User: A lone tryptophan sits on a strand of this target, a cupin domain-containing protein, where a nanobody is modelled to meet it.

The target sequence is: MSDENTGSTGEVQLDNGVFRVTKWTIEPDGVIPMHKHEYEYVVVPMVTDTMVVQNSDGTQINAELEAGVSYTRAAGAEHEVSNPGGSAAVVFVEIERL

The starting nanobody is: QVQLVESGGGSVQAGGSLRLSCAASGTTLSLAMMGWFRQAPGKEREGVAALNRLFGRTYYADSVKGRFTVSLDNAKNTVYLQMNSLKPEDTALYYCAASREWRGGHLTPENYGYWGQGTQVTVSA

Co-folded model of the target and the binder:
């Protein structure tokens, strides 16, 4: 994996040892590179948009985000998340239960 | 208001080992990445080793792979650099650095906003 800027940012807003809250922004054509979620987490979309999820097993889905409509994911997912061809940033908050 | 204090530098003969520590204080629980950089006299500051707190990955310059290990003790808010098989070319002032934001570029000094004062490592032939 190249060590270049990714067109995405993860800003830690809070980490109190129980919850870690990170605001993710993926610019047009940006990517959060392949990563594995060690903890279960909640996703809180901040915009209504679509992002592409590429799973480590080779499957790919278009994830439809609706601003303010949260969902949860179990620990163990390994994926890359991107905003290909987008005209606006994809923005969501992740809340991990540590 | 994040403060980074390095320690553990010193003089050692080639082939020896040193362990550097960097204690982080202030609002340290909001850091997304931490790393070690070094600067020899007359040279540009270069990335040595770094870790991503969000994904748990570590990154190393090619010149130190297999010899240096970066690690983090969350309970102590302390990042370490274990330096083994030291060579005279590892002689430098070593800096700890940190950022509240992650954007990749873990060995790129421009991505870091907080810096320690440095600790000297000197390796004799």
């Amino acid at each position: 994996m190249s060590d270049e800027n990714t067109g995405s940012t993860g800003e830690v807003q809070l980490d109190n040892g129980v919850f870690r809250v990170t605001k993710w922004t993926i610019e047009p054509d940006g990517v959060i590179p392949m990563h594995k979620h060690e903890y279960e987490y909640v996703v809180v979309p901040m915009v209504t948009d679509t992002m592409v999820v590429q799973n480590s097993d080779g499957t790919q889905i278009n994830a439809e985000l609706e601003a303010g409509v949260s969902y949860t994911r179990a620990a163990g997912a390994e994926h890359e998340v991107s905003n290909p061809g987008g005209s606006a940033a994809v923005v969501f908050v992740e809340i991990e239960r540590l | 208001q994040v403060q980074l204090v390095e320690s553990g530098g010193g003089s050692v003969q080639a082939g020896g080992s040193l362990r550097l520590s960097c204690a982080a204080s202030g609002t340290t629980l909001s850091l997304a990445m931490m790393g070690w950089f070094r600067q020899a006299p007359g040279k540009e500051r270069e990335g040595v080793a770094a870790l991503n707190r969000l994904f748990g990955r570590t990154y190393y310059a090619d010149s130190v792979k297999g010899r240096f290990t970066v690690s983090l003790d969350n309970a102590k808010n302390t990042v370490y650099l274990q330096m083994n098989s030291l060579k005279p070319e590892d002689t430098a002032l070593y800096y700890c650095a940190a950022s509240r934001e992650w954007r990749g570029g873990h060995l790129t000094p421009e991505n870091y906003g907080y810096w320690g004062q440095g600790t000297q490592v000197t390796v004799s032939a």

How do they fit together?

Model: Numbering each chain sequentially, that tryptophan is target W24. Binder L54 and F55 in CDR2 and W102 in CDR3 gather around it, while more of CDR3 follows the target's N-terminal stretch. All structures and binding outcomes here are computed predictions, not measurements.

User: What does H to R at position 106 do?

Model: It is predicted to impair binding severely. In CDR3, H106 rests against target D3 and hydrogen bonds to it through both side chain and backbone. Arginine might seem to suit an aspartate, but this candidate cannot be placed reliably, perhaps because the longer side chain does not fit.

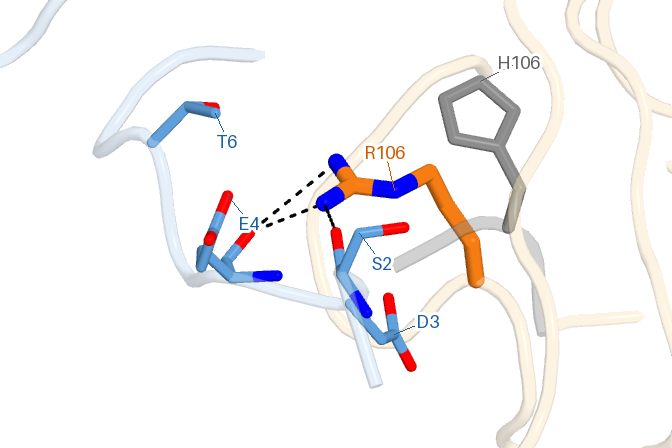
H to R at position 106, with the old side chain gray, the new one orange, and target S2, D3, E4 and T6 blue. Each close-up shows one of several predicted models, with close polar atoms joined by dashes; the discussion ignores those that don't recur across predictions.

User: And R to K at position 103?

Model: Predicted affinity is essentially unchanged, so the starting design stays. This CDR3 residue stops touching target N5 but keeps its backbone hydrogen bond with target T6, which may matter more.

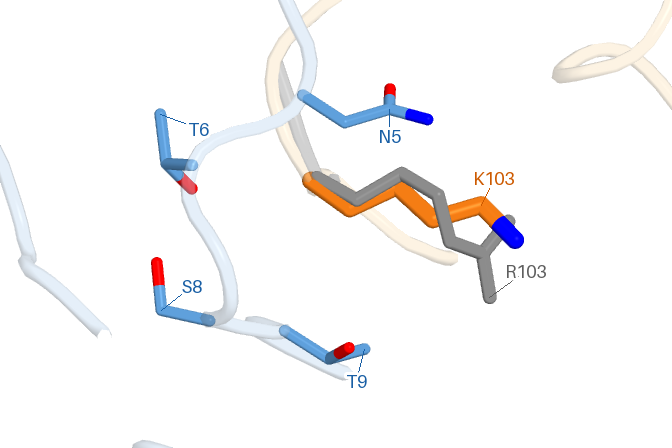
R to K at position 103, beside target N5, T6 and T9.

User: What about L to G at position 54 with W to Y at position 102?

Model: The pair is predicted to bind far more weakly. Binder L54 lies against target R20 and W24, and binder W102 against target T6, W24 and P33. With both reduced, no dependable arrangement emerges, and this candidate alone cannot assign blame.

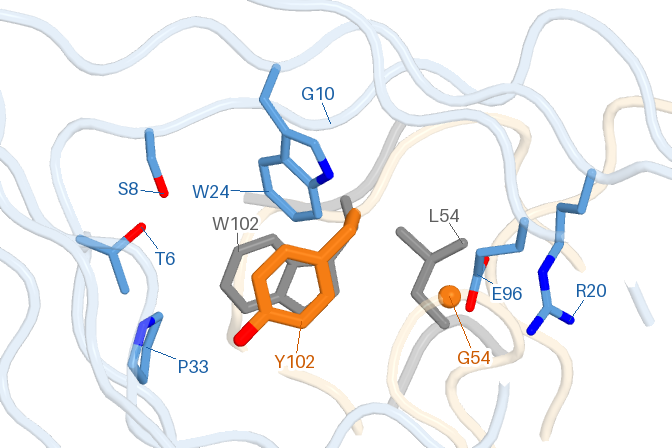
L to G at position 54 and W to Y at position 102, near target R20, W24 and P33.

User: How does L to D at position 54 fare?

Model: Predicted affinity decreases sharply, and the nanobody's placement becomes uncertain. Although target R20 offers an opposite charge, aspartate probably cannot replace leucine's nonpolar cover over that residue and W24.

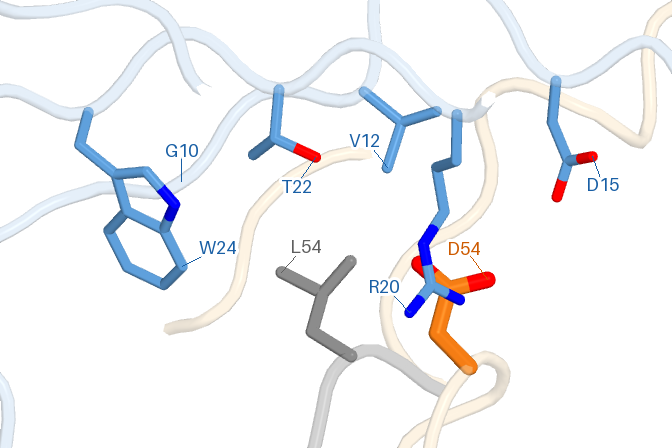
L to D at position 54, overlaid on the earlier design's pose near target R20 and W24.

User: Take S to E at position 30 with R to I at position 103.

Model: Together they are predicted to impair binding greatly, leaving no trustworthy complex. Originally, S30 in CDR1 touches target V12, and binder R103 bonds to target T6's backbone. Either a charge beside valine or branching near that backbone bond could be responsible.

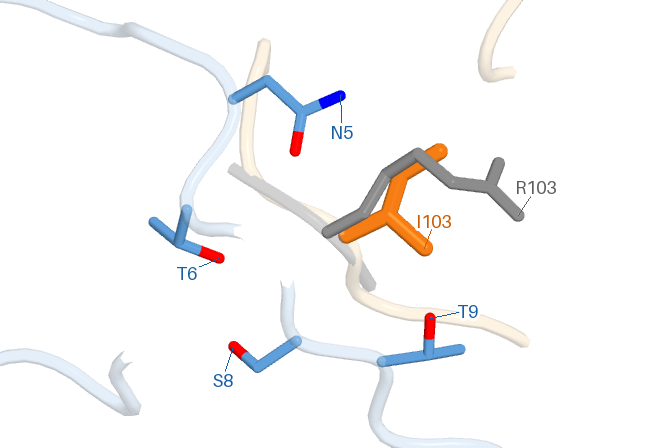
R to I at position 103, with target N5, T6 and T9.

User: What about W to Y at position 102 alone?

Model: This is predicted to improve binding and becomes the best design so far. Tyrosine gives up target T6 but keeps the backbone bond with G10 and contact with W24 and P33, while binder L54 gains a backbone hydrogen bond to target R20. The smaller ring may let the loops settle better. It also implicates glycine 54 in the earlier paired loss.

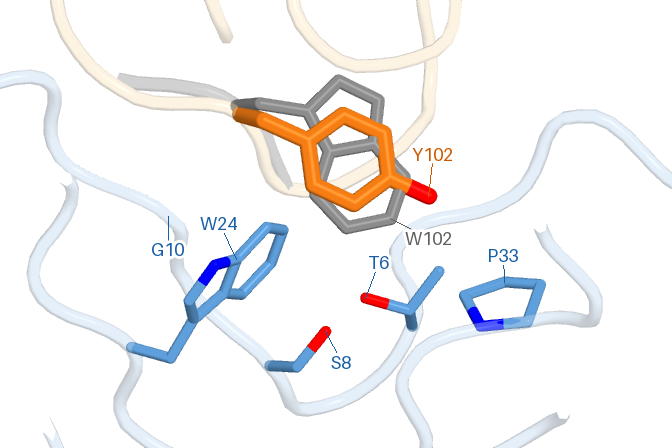
W to Y at position 102, among target G10, W24 and P33.

User: And R to V at position 53?

Model: Predicted affinity decreases. R53 in CDR2 forms a salt bridge with target D15 and a backbone hydrogen bond to target R20. Valine, short and uncharged, only grazes R20, and binder L29 also loses touch with target D15.

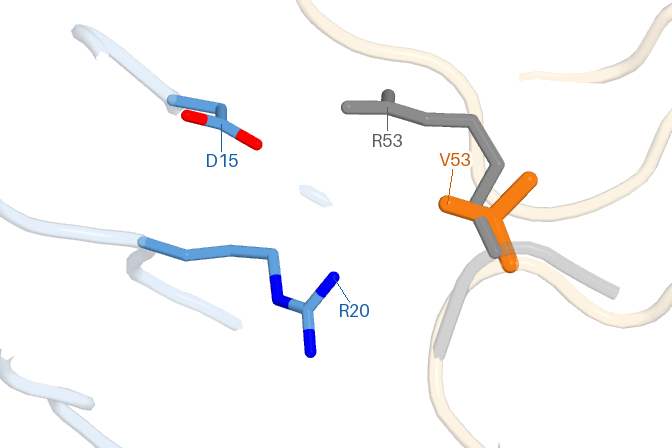
R to V at position 53, beside target D15 and R20.

User: What happens with H to T at position 106?

Model: The candidate is predicted to bind more tightly, so T106 is carried forward with Y102. Threonine makes the same kinds of contact with target D3, while binder L54 loses contact with target V12. A compact hydroxyl side chain may suit the aspartate, but the contacts do not clearly explain the gain.

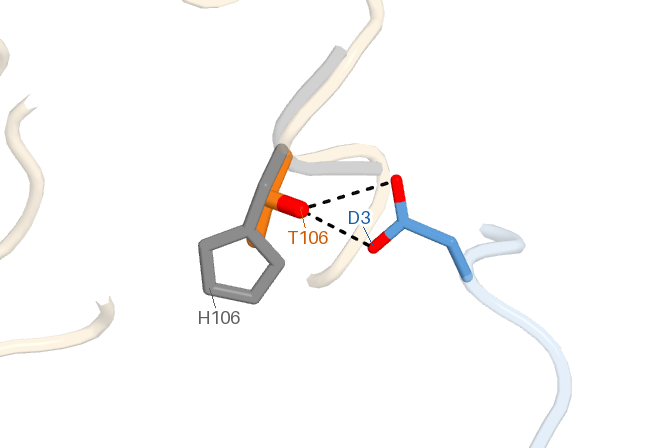
H to T at position 106, next to target D3.

User: How about G to Y at position 105?

Model: Predicted affinity decreases steeply. This CDR3 glycine bonds to target D3's backbone. Tyrosine adds contacts with target E4 and N5, but binder R103 loses its backbone pairing with target T6. The added bulk plausibly shifts the loop out of alignment.

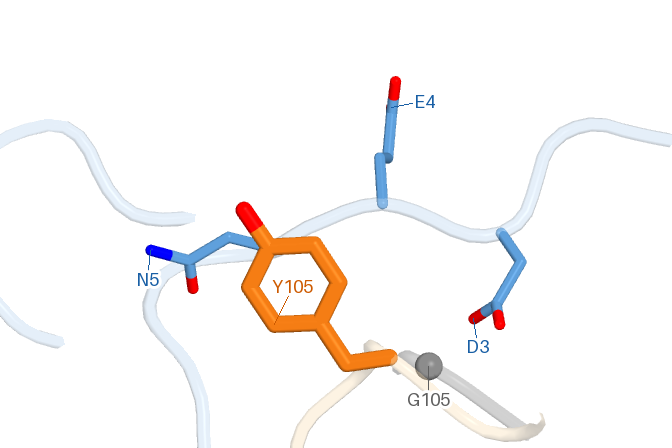
G to Y at position 105, along target D3, E4 and N5.

User: What of R to K at both positions 57 and 103?

Model: Predicted affinity increases, and both lysines join the best design so far. In CDR2, residue 57 trades contact with target M1 for a hydrogen bond to target M34's backbone. Binder K103 keeps the bonds to target T6 and adds contact with T9, though binder L29 leaves target D15. The substitution at 103 is neutral in the starting design, but neither is isolated in this background.

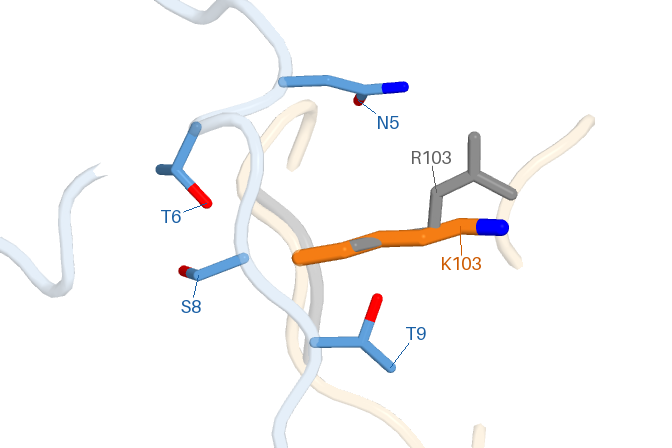
R to K at position 103, near target T6, S8 and T9.

User: And R to V at position 100 with K to T at position 103?

Model: This candidate is predicted to bind much more weakly. In CDR3, valine keeps R100's backbone bond with target V12 but forfeits its salt bridge with target E11. Threonine preserves lysine's contacts, so the lost charge pair is the likelier cause, though unproven.

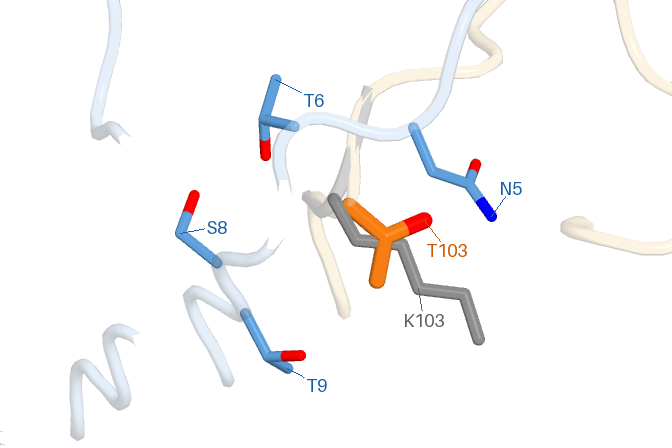
K to T at position 103, beside target T6 and T9.

User: What does T to D at position 106 do?

Model: It is predicted to impair binding. Threonine's hydrogen bonds to target D3 disappear, and aspartate engages target S2 instead. Repulsion between the two carboxylates is a reasonable explanation.

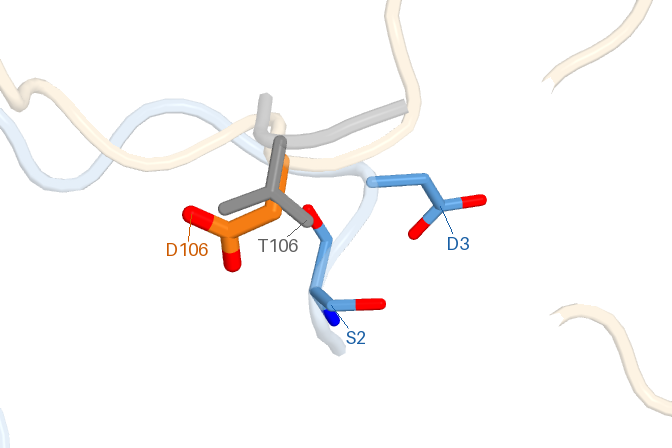
T to D at position 106, with target S2 and D3.

User: Consider A to I at position 32 with N to L at position 111.

Model: Predicted affinity decreases greatly. In CDR1, isoleucine presses on target V12, which alanine only brushes. In CDR3, leucine cannot make asparagine's hydrogen bond to target N5. Binder L107 also loses its bond to target D3, and binder G105 switches from target E4 to D3. A disturbed CDR3 may outweigh the added packing, but either substitution could contribute.

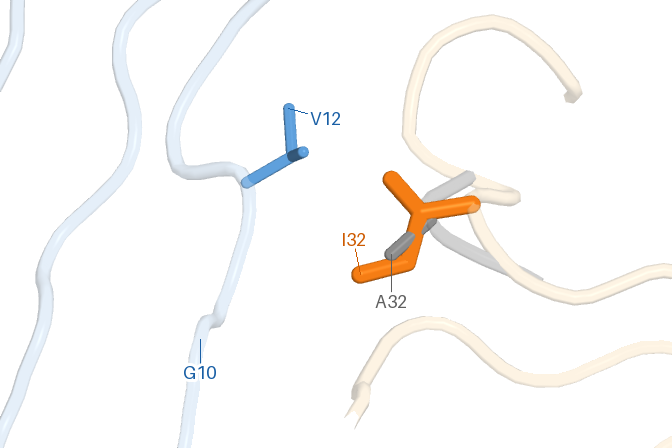
A to I at position 32, near target G10 and V12.

User: And F to V at position 55?

Model: It is predicted to impair binding drastically, with no credible docking arrangement. Phenylalanine spans target W24, I32 and H35. Valine is also hydrophobic, but presumably too short to bridge them.

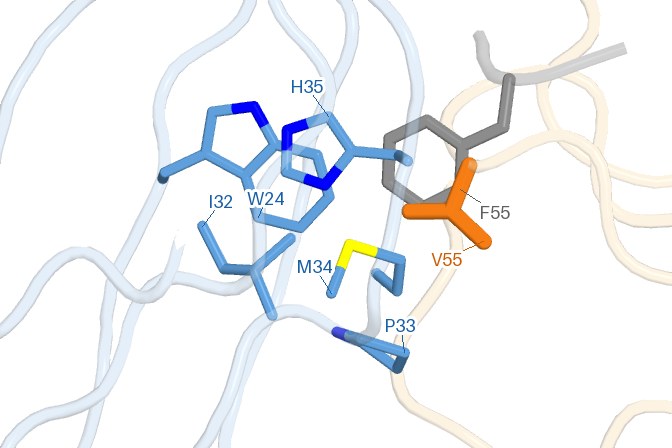
F to V at position 55, among target W24, I32 and H35.

User: What about Y to W at position 102 in this background?

Model: Predicted binding stays about level, so Y102 remains. Tryptophan keeps the contacts with target G10 and W24 and adds T6 and P33, amid other contact changes in CDR1 and CDR2. Tyrosine's earlier advantage apparently depends on the surrounding sequence.

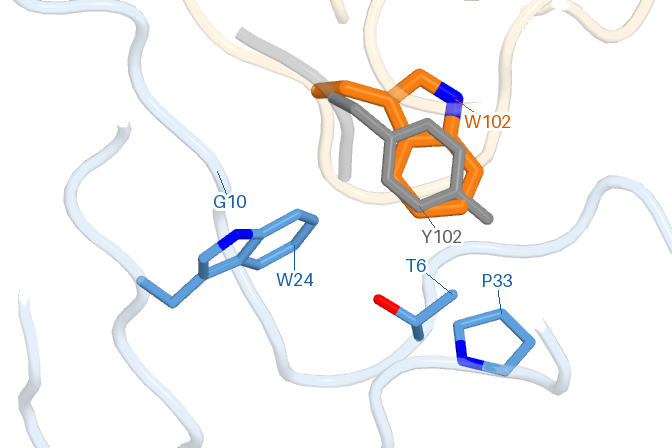
Y to W at position 102, with target T6, G10, W24 and P33.

User: And Y to L at position 102?

Model: The leucine candidate is predicted to bind far more weakly. The backbone bond with target G10 survives, but contact with target W24 vanishes, as does binder R53's bond to target R20. Since tyrosine and tryptophan both reach W24, an aromatic ring seems important here.

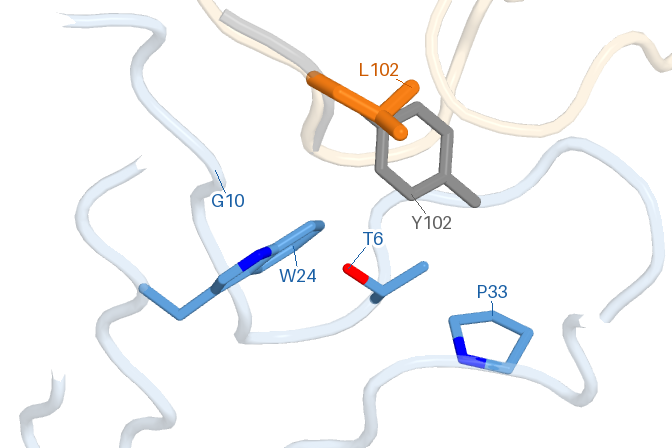
Y to L at position 102, beside target G10 and W24.

User: How does F to D at position 55 fare?

Model: Predicted affinity decreases sharply, and the complex is too uncertain to read. Aspartate removes the ring that lies against target W24, I32 and H35, and burying its charge there is probably costly.

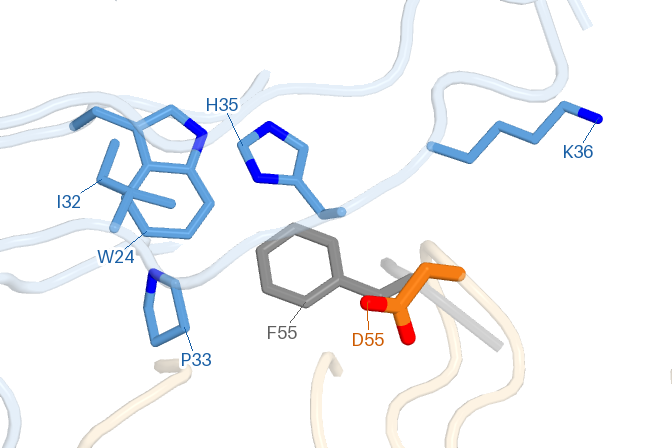
F to D at position 55, overlaid on the earlier design's pose near target W24, I32 and H35.

User: What happens with L to K at position 54?

Model: It is predicted to impair binding heavily. Like leucine, lysine touches target W24, and it adds salt bridges with target E94 and E96. However, its charge sits near target R20, and binder R53, K103 and G105 each lose an existing backbone hydrogen bond. The new charge pairs apparently cannot compensate.

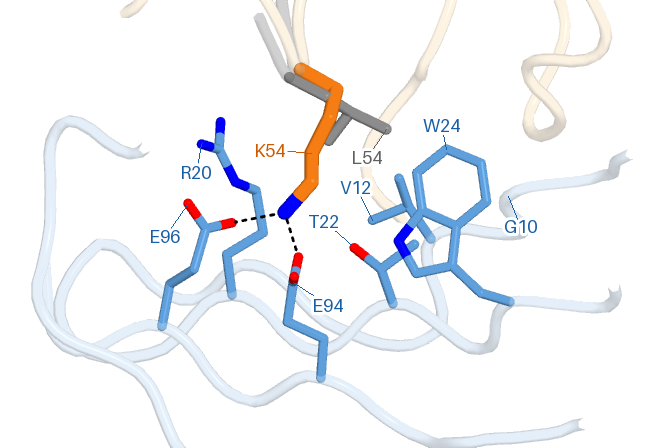
L to K at position 54, among target R20, W24, E94 and E96.

User: And E to L at position 101?

Model: This candidate is predicted to bind more weakly. Leucine keeps this CDR3 position against target T9 and E11 while removing a negative charge close to E11. That looks helpful, so the contacts leave the decrease unexplained.

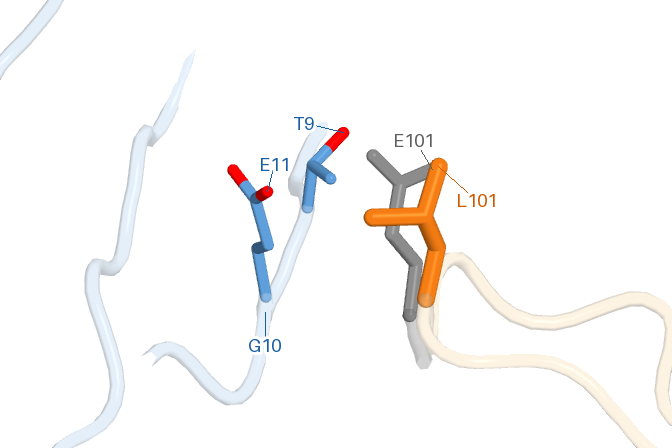
E to L at position 101, beside target T9, G10 and E11.

User: Which design is best overall?

Model: It combines R to K at position 57, W to Y at position 102, R to K at position 103 and H to T at position 106. It is predicted to bind much more tightly than the start, with moderate confidence in the modelled interface.

Its sequence is: QVQLVESGGGSVQAGGSLRLSCAASGTTLSLAMMGWFRQAPGKEREGVAALNRLFGKTYYADSVKGRFTVSLDNAKNTVYLQMNSLKPEDTALYYCAASREYKGGTLTPENYGYWGQGTQVTVSA

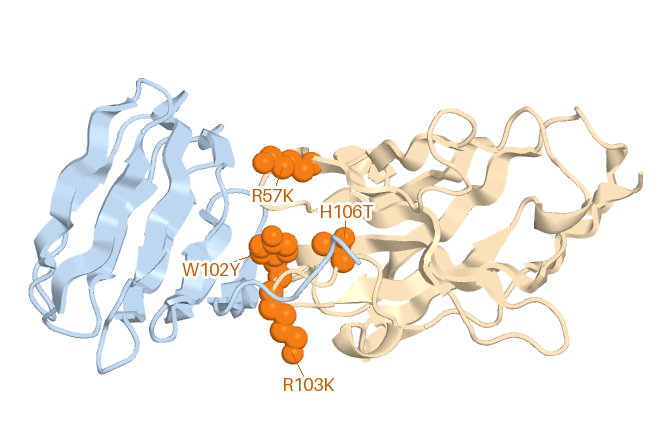
The whole final complex, with the target pale blue, the binder pale orange, and side chains that differ from the start as orange spheres.

User: What does this target want from a binder?

Model: The predictions favor nonpolar cover around target W24, supplied by binder leucine at 54, phenylalanine at 55 and an aromatic ring at 102. Nearby in CDR2, they favor arginine over valine at 53, and lysine at 57 when paired with lysine at 103.

They also favor a CDR3 whose backbone hydrogen bonds along target D3, E4, T6, G10 and V12. That goes with binder glycine at 105 and a small, neutral hydrogen-bonding side chain such as threonine at 106. Binder E101 is worth retaining, as are R100 facing target E11 and N111 facing target N5, though evidence for those two comes from paired substitutions.

The predictions argue against shrinking or charging binder positions 54 and 55, removing the ring at 102, adding bulk at 105, or placing either charge at 106.